Designing a minibinder against the alpha subunit of tartrate dehydratase

The target is the alpha subunit of bacterial L(+)-tartrate dehydratase, part of an enzyme that converts tartrate to oxaloacetate. The site poses a mixed chemical problem. One side is greasy helix surface, with Pro62, Met63, Met66, Ile67 and Leu77. The other is loop, where Ser85 to Gln87 and Gly257 to Leu263 expose polar backbone beside scattered hydrophobic side chains. A binder has to cover the grease without burying unsatisfied polar groups. All structures and outcomes below were computed; none was measured, and whether any of these designs binds is unknown.

Target sequence: MTTADLDTHDAQPGTVAGARQSAGSLAELTDVVARFTALISRRLPDDVTARLKELAEEETNPMATMIYQTMERNQLLAEDLKRPSCQDTGLVQIFVNVGSRFPHTEGLAEALKEAVAQATRLAPLRHNTVETFDEVNTGTNVGSKSPWIYWNVVEGSDELTLHVYLAGGGCTLPGQGRTLMPGEGYEAAMEFVLDVMTSYGLNACPPLLVGVGIGSSIDAAAFMSKLALMRPVGSHSAHPKVAELETALREAIDSIGLGPQGLGGSRSTMGVAIENAARHPSVLSVAVNTGCWSHRRGTIRFDRDLGYELVTHQGVRL

The 64-residue starting binder meets this site with an N-terminal loop and two helices, called helix 1 and helix 3 here.

Starting binder: MFIYIDELFSDDMREGFQLIRGYRINIRRGNIKVAEEFRERARELLERALEEGEENAQLLMDVL

Structure prediction before any mutation:
């Protein structure tokens, strides 16, 4: 989506009444987000499904082909049985792009937390929220600063866009960050990412989606590496030099030879996405995070009247 | 990981599959003695699965 032409005045094309669904209120938004979270736990977004089929078609190792077929059957069973596709249903994280003119911000954070609690009962989700130090499972997937909510204000917009992500423990374990000096060069940053994938890529379940953040400081780089996982699979940065690095890293990571489920095969990644920011001239921060082949991400958009549209999982009626 | 692997693999295939992952992880980490333990156990289970008619067990055996 580009913001350049958001105010086109042709109101009839692209706003077919039957294509949108309505929440109507924050209480109904809570219910919608809960149902969407449950859907995400069972069904991969279409871009991931399509990518896995492409990788399977390119595969020449009969063992790896059988693993891709097993992944497909697993997804069919999860959908048929209406149960989550992985026993580790993950820790919920939410990315919020709230328009500066979106009118339903009062109580929104609590609505999203309640949605996670409802999804925990509805999907069902495994109880994956344990209070640090107290070692008590909350039973709701809601706890101290959890779900973690990343907030971003979109100036001039009257919409709300959410990315809902179910972060499994295995795909979270490879998460790493490092602060470099710029004199070490971008080659050192890429080497760091490759070292992480070589050392920890098998803690996750390949083929992986690899998110990289470069610039600013280590906290923002880590955030950008997670945000990169929310991009459509196969997309490239608009910055040509970054897009070249995305391709080069994908090729280099594939050459590690992790293969589907880590058993070997032709490909090891579904893609590499790099997010970048300006930085201090003395600092070059880099961070990496991964998503497993079962990349449980969903994107939903609400208008100012709480009508909504599924950006991923299109065509599903909640 | 798969949640329905019990419905997709026999018991021997399922356990053999997990042991192969353990083997490859320990090889990459330099834990050679542990890796060989995983490899030998995986081989035993997959050979049994193959003898019982699980044709796909040979595909997993080829990784070892």

Each variant below is compared with the incumbent, the best design at that point.

1. The first variant combined E7R, F17L, R21F and N56K. In the starting binder, Phe17 lay against the target's Ile67, Gln261 and Leu263, Arg21 hydrogen-bonded to Gln261 through both its side chain and its backbone, Asn56 touched Met66, and Glu7 sat at the edge near Leu77. The variant was strongly disfavored by the calculation, and the incumbent stayed. No reliable placement of the binder came out, so there are no new contacts to read. One inference is that replacing the charged Arg21 with greasy Phe cost polar bonding, but four swaps came together and none can be singled out.

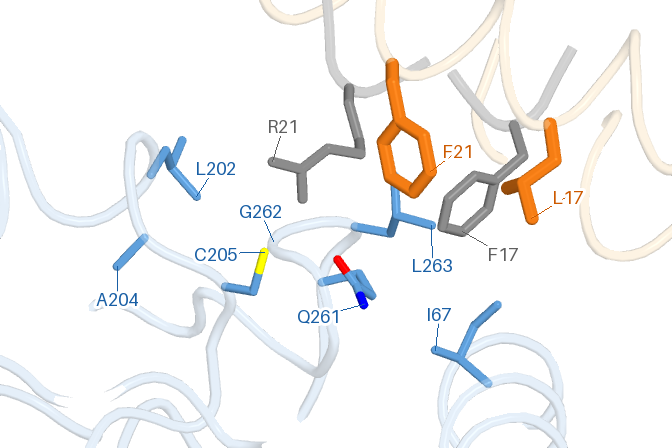
Close-up of R21F and F17L, old side chains in gray, new ones in orange and target residues in blue, including Gln261 and Leu263. Throughout, dashed lines are the polar contacts of just the one model drawn; the text counts only contacts that most of the models share.

2. Next came F2L with R24E. Phe2, in the loop, lay against the target's Thr70, Met71, Asn74, Gln261 and Trp293. Arg24, on helix 1, hydrogen-bonded to the backbone of Gly257 and Gly262 and covered Leu263. The calculation disfavored this pair, and the incumbent was kept. Leu2 held most of the old contacts but lost Gln261, while Glu24 made only weak contacts and no hydrogen bonds. A shorter side chain of opposite charge probably could not replace Arg24, though the smaller Leu2 may have contributed.

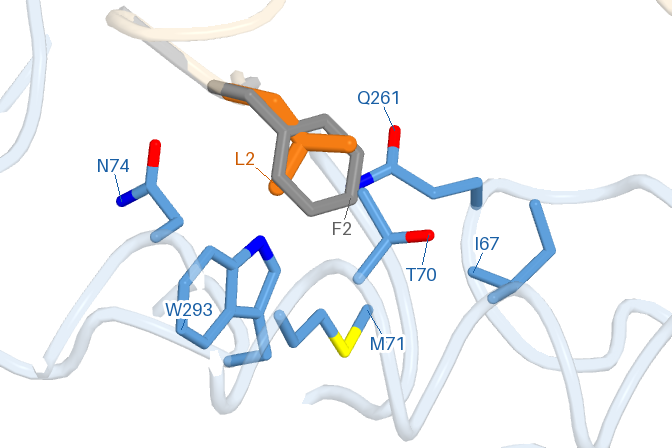
Close-up of F2L beside the target's Thr70, Met71, Asn74, Gln261 and Trp293.

3. This variant carried I3L, F9R, F17V and R29Q. Ile3 hydrogen-bonded to the target's Asn74 through its backbone and lay along Ser85, Cys86 and Gln87. Phe9 touched Met66 and Thr70, Phe17 sat as before, and Arg29 hydrogen-bonded to Asn203. The set was strongly disfavored by the calculation, leaving the incumbent in place. Leu3 moved to Asn74 and Trp293, Arg9 found no lasting partner, Val17 kept only Leu263, and Gln29 lost its hydrogen bond. Trading a large aromatic for a charge at position 9 and a small side chain at 17 likely uncovered greasy surface, but the shares cannot be separated.

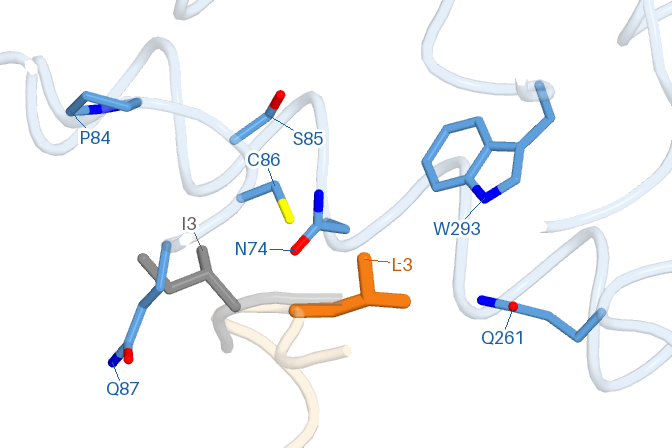
Close-up of I3L near the target's Asn74, Ser85, Cys86, Gln87 and Trp293.

4. Here I3E was paired with I20A. Ile3 made the contacts just described, and Ile20, on helix 1, rested on the target's Leu263. The pair was favored by the calculation and became the new incumbent. Glu3 kept the backbone bond to Asn74, added one between its backbone and that of Ser85, and reached the backbone of Gln87 with its side chain. Ala20 kept only a trace of contact with Leu263. A polar side chain probably suits this polar loop better than Ile, although the two swaps were not tested apart.

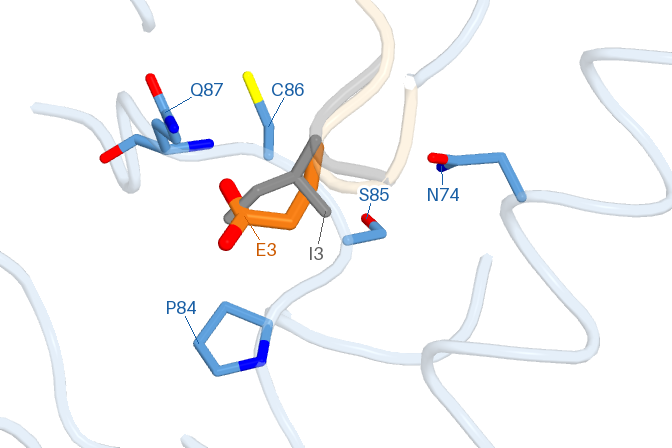
Close-up of I3E near the target's Asn74, Ser85, Cys86 and Gln87.

5. E3K and A20L followed. Glu3 had the loop contacts listed above, and Ala20 only brushed the target's Leu263. The calculation neither favored nor disfavored the change, so the incumbent was retained. Lys3 kept the backbone bonds to Asn74 and Ser85 but lost the side-chain bond to Gln87, and Leu20 still made only slight contact. The likely reading is that the backbone pairing tolerates either charge at position 3, unless the two swaps offset each other.

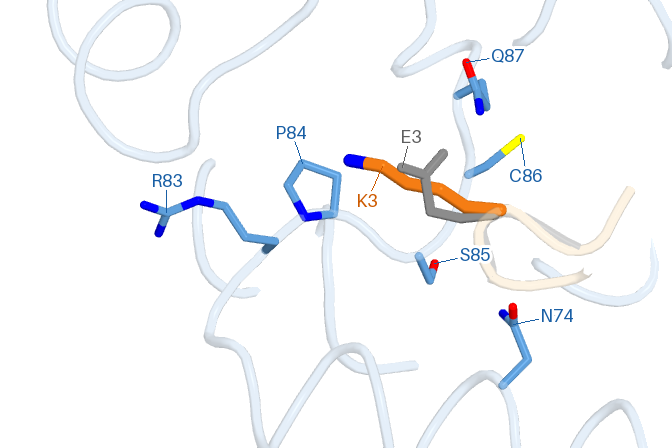
Close-up of E3K near the target's Asn74, Ser85, Cys86 and Gln87.

6. On helix 3, N56F was joined by L59Y. Asn56 touched the target's Met66, and Leu59 sat among Pro62, Met63 and Met66. Strongly disfavored by the calculation, the variant was dropped. Phe56 still met Met66, but Tyr59 lost it, and neighboring Leu60 and Val63 lost their methionine contacts too. Two bulky rings probably pushed this helix away from a surface that Leu had fitted, with the blame shared between them.

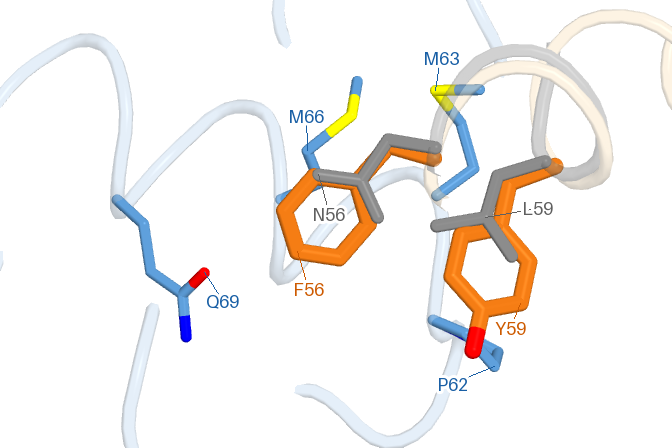
Close-up of L59Y and N56F near the target's Pro62, Met63 and Met66.

7. Two helix 1 arginines changed in R21Y and R28K. Arg21's side chain hydrogen-bonded to the backbone of the target's Leu202 and Gln261, and Arg28's to the backbone of Ile256 and Gly257. The calculation strongly disfavored the result, and the incumbent stood. Tyr21 kept the bond to Leu202 but lost Gln261, while Lys28 bonded to the backbone of Thr198 instead. Arginine's broad, multiply bonding head group is probably hard to replace here, but which loss mattered more is open.

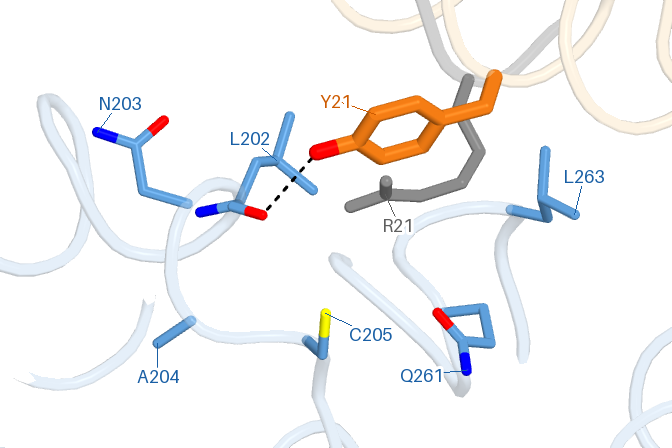
Close-up of R21Y near the target's Leu202, Gln261 and Leu263.

8. F2Y, E7D, R24Q and N56R were tried as a group. Phe2 and Asn56 had their earlier contacts, Glu7 only grazed the target's Leu77, and Arg24 now rested on Leu263 alone. The outcome was level with the incumbent, neither favored nor disfavored by the calculation, and nothing was carried forward. Tyr2 kept every Phe2 contact and added hydrogen bonds to Thr70 and Gln261. Asp7 settled on Leu77, Gln24 touched its surroundings lightly, and Arg56 stayed on Met66. Keeping an aromatic ring at position 2 probably preserved the fit, though gains and losses may have cancelled.

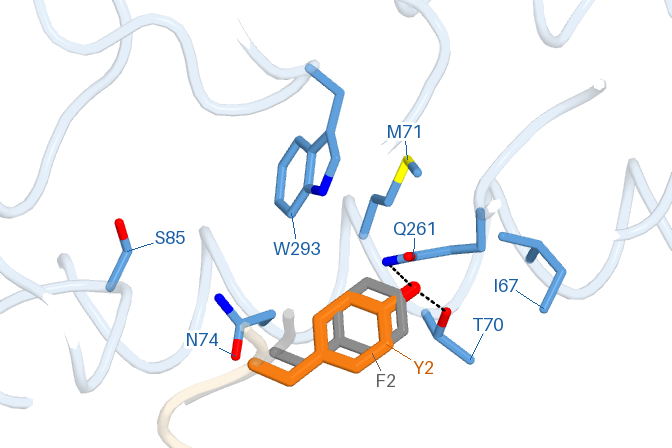
Close-up of F2Y near the target's Thr70, Met71, Asn74, Gln261 and Trp293.

9. This group was F2V, E3K, R21K and R24G. The incumbent's Phe2, Glu3, Arg21 and Arg24 had the contacts already given. The variant was disfavored by a wide margin in the calculation and was not kept. The whole binder shifted: Val2 reached only the target's Cys205 and Trp293, Lys3 moved to Gln87, Lys21 kept one bond to Gln261, and Gly24 touched nothing steadily. Small side chains at 2 and 24 probably left too little to anchor the loop and helix, but no single swap can be blamed.

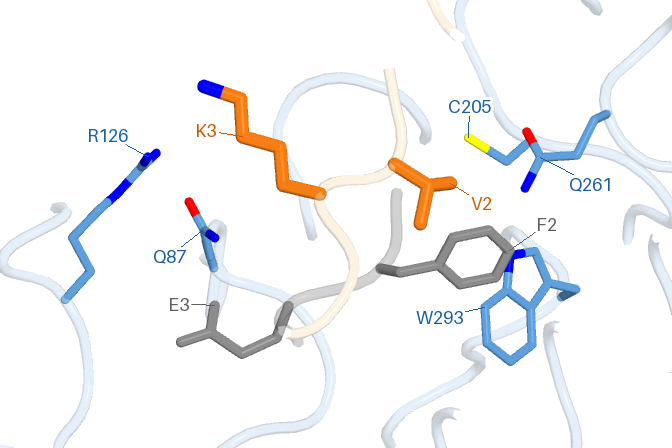
Close-up of F2V and E3K near the target's Gln87, Cys205, Gln261 and Trp293, with the old binder laid onto the new pose.

10. E7V came with R21N. Glu7 only grazed the target's Leu77, whereas Arg21 bonded to the backbone of Leu202 and Gln261 and covered Leu263. This one was disfavored by the calculation, and the incumbent remained. Val7 grazed Leu77 just as Glu7 had, while Asn21 kept only the bond to Gln261. The shorter Asn probably could not span both partners, which makes position 21 the likelier source of the loss.

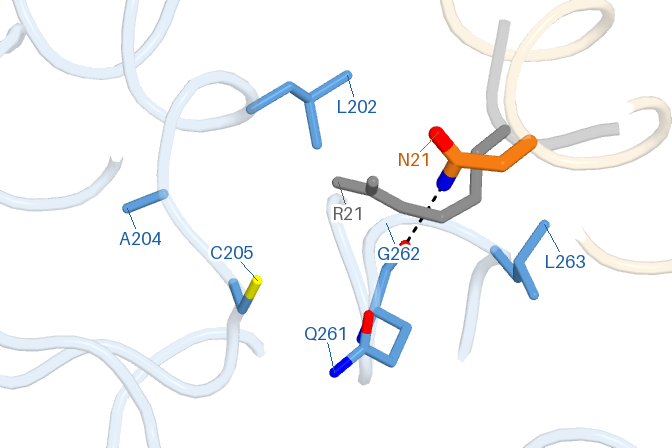
Close-up of R21N near the target's Leu202, Gln261 and Leu263.

11. Four swaps arrived together: L8I, R14A, L19A and E52A. Leu8 lay against the target's Thr70, Arg73, Asn74 and Leu77; the other three positions made no steady target contact. The calculation favored the set, which became the incumbent. Ile8 kept all four contacts, and Ala14, Ala19 and Ala52 still touched nothing. The contacts do not explain the gain. It may lie in the binder's own folding, since alanine suits helices, but that is a guess.

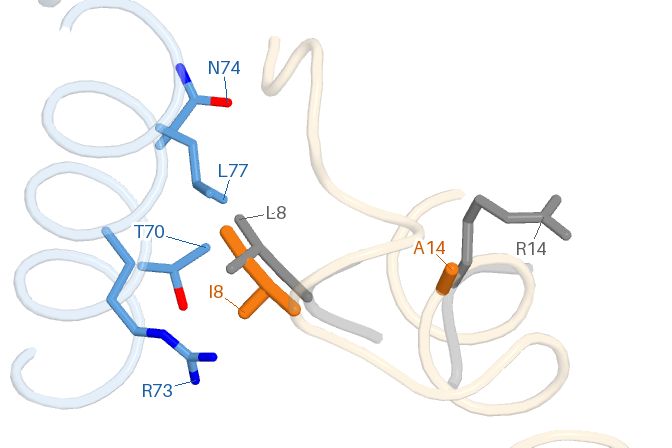
Close-up of L8I and R14A near the target's Thr70, Arg73, Asn74 and Leu77.

12. E3Y was combined with L59W. Glu3 held its loop bonds and Leu59 its place among the target's Pro62, Met63 and Met66. The pair was disfavored by the calculation, so the incumbent held. Tyr3 kept the backbone bond to Asn74 but lost those to Ser85 and Gln87, and Trp59 lost Met66. Both bulky rings probably fitted less well than the side chains they replaced; their effects were not separated.

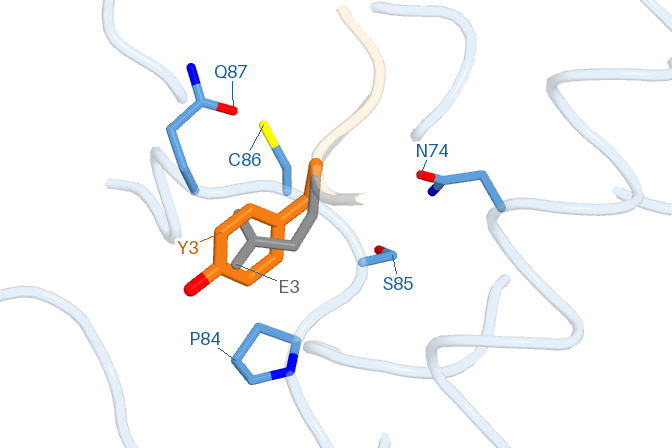
Close-up of E3Y near the target's Asn74, Pro84, Ser85, Cys86 and Gln87.

13. The next variant held I8W, R28L, N56F and L59Y. Ile8 had the four contacts noted above, Arg28 bonded to the backbone of the target's Gly257 and touched Leu258, and Asn56 and Leu59 sat on the methionine patch. Strong disfavor from the calculation again left the incumbent untouched. Trp8 lost Leu77, Leu28 gave up its hydrogen bond for Thr198 and Leu202, and Tyr59 once more lost Met66. Excess bulk and a lost charge are the probable causes, in unknown proportions.

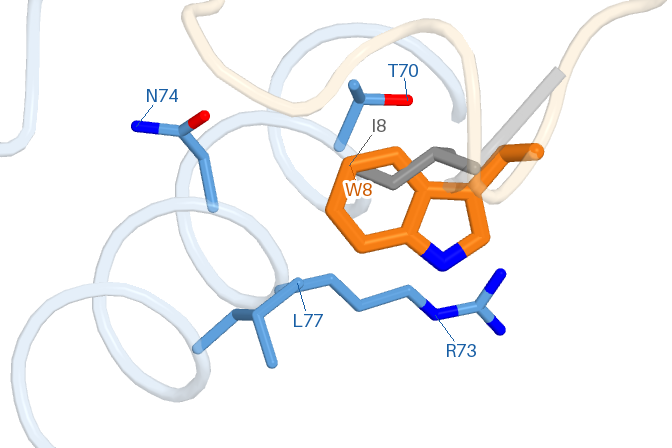
Close-up of I8W near the target's Thr70, Arg73, Asn74 and Leu77.

14. D6K and R24Y made up this variant. Asp6 had no steady target contact, and Arg24 bonded to the backbone of the target's Leu263 while also covering that residue. The calculation favored it, and it replaced the incumbent. Lys6 still touched nothing, and Tyr24 gave up the hydrogen bond but stayed against Leu263. An aromatic ring probably suits this greasy contact, though D6K may have contributed.

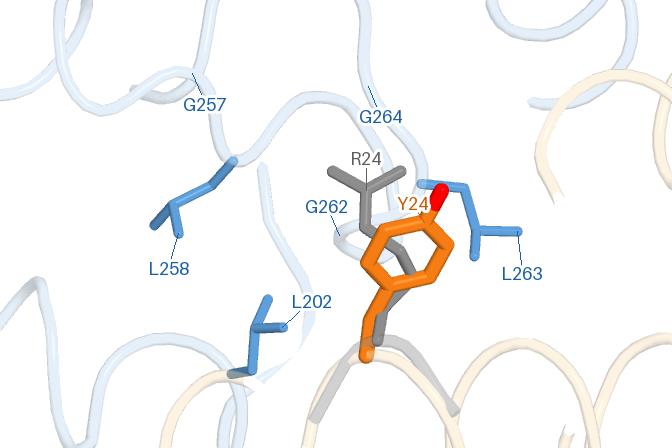
Close-up of R24Y near the target's Leu202, Gly257, Leu258, Gly262 and Leu263.

That last variant was the overall best, and the calculation favored it over the starting binder by a large margin. It carries I3E, D6K, L8I, R14A, L19A, I20A, R24Y and E52A.

Final binder: MFEYIKEIFSDDMAEGFQAARGYYINIRRGNIKVAEEFRERARELLERALEAGEENAQLLMDVL

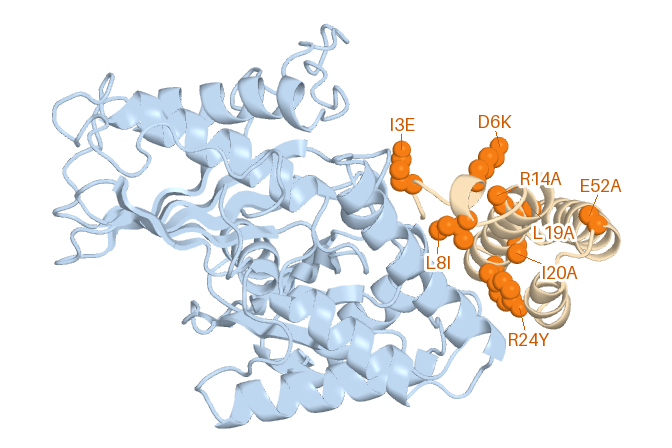
The whole final complex, with the target in pale blue, the binder in pale orange and the side chains that differ from the start as orange spheres.

What this target wants from a binder, as far as the predictions go, is a split interface. At position 2 they favor an aromatic: Phe was kept and Tyr held level, while variants with Leu or Val fell behind. Position 3 needs its backbone pairing with the target's Asn74 and Ser85; Glu was carried forward and Lys was tolerated once, whereas Leu and Tyr appeared only in disfavored sets. Position 8 accepts a branched or linear aliphatic, and Trp came only with a poor result. On helix 1, Arg21 looks like the firmest polar anchor, since Phe, Tyr, Lys and Asn all came in disfavored variants. Arg28 also seems worth keeping, and so does a large Phe17, though their replacements were always tested in company. Position 24 is more flexible: Tyr was carried forward and Gln held level, but sets with Glu or Gly did worse. On helix 3, the predictions favor Leu59 against the methionine patch and speak against Tyr or Trp there. Avoid shrinking the aromatic contacts, crowding the methionines with rings, and giving up arginines that bond to the target's exposed backbone.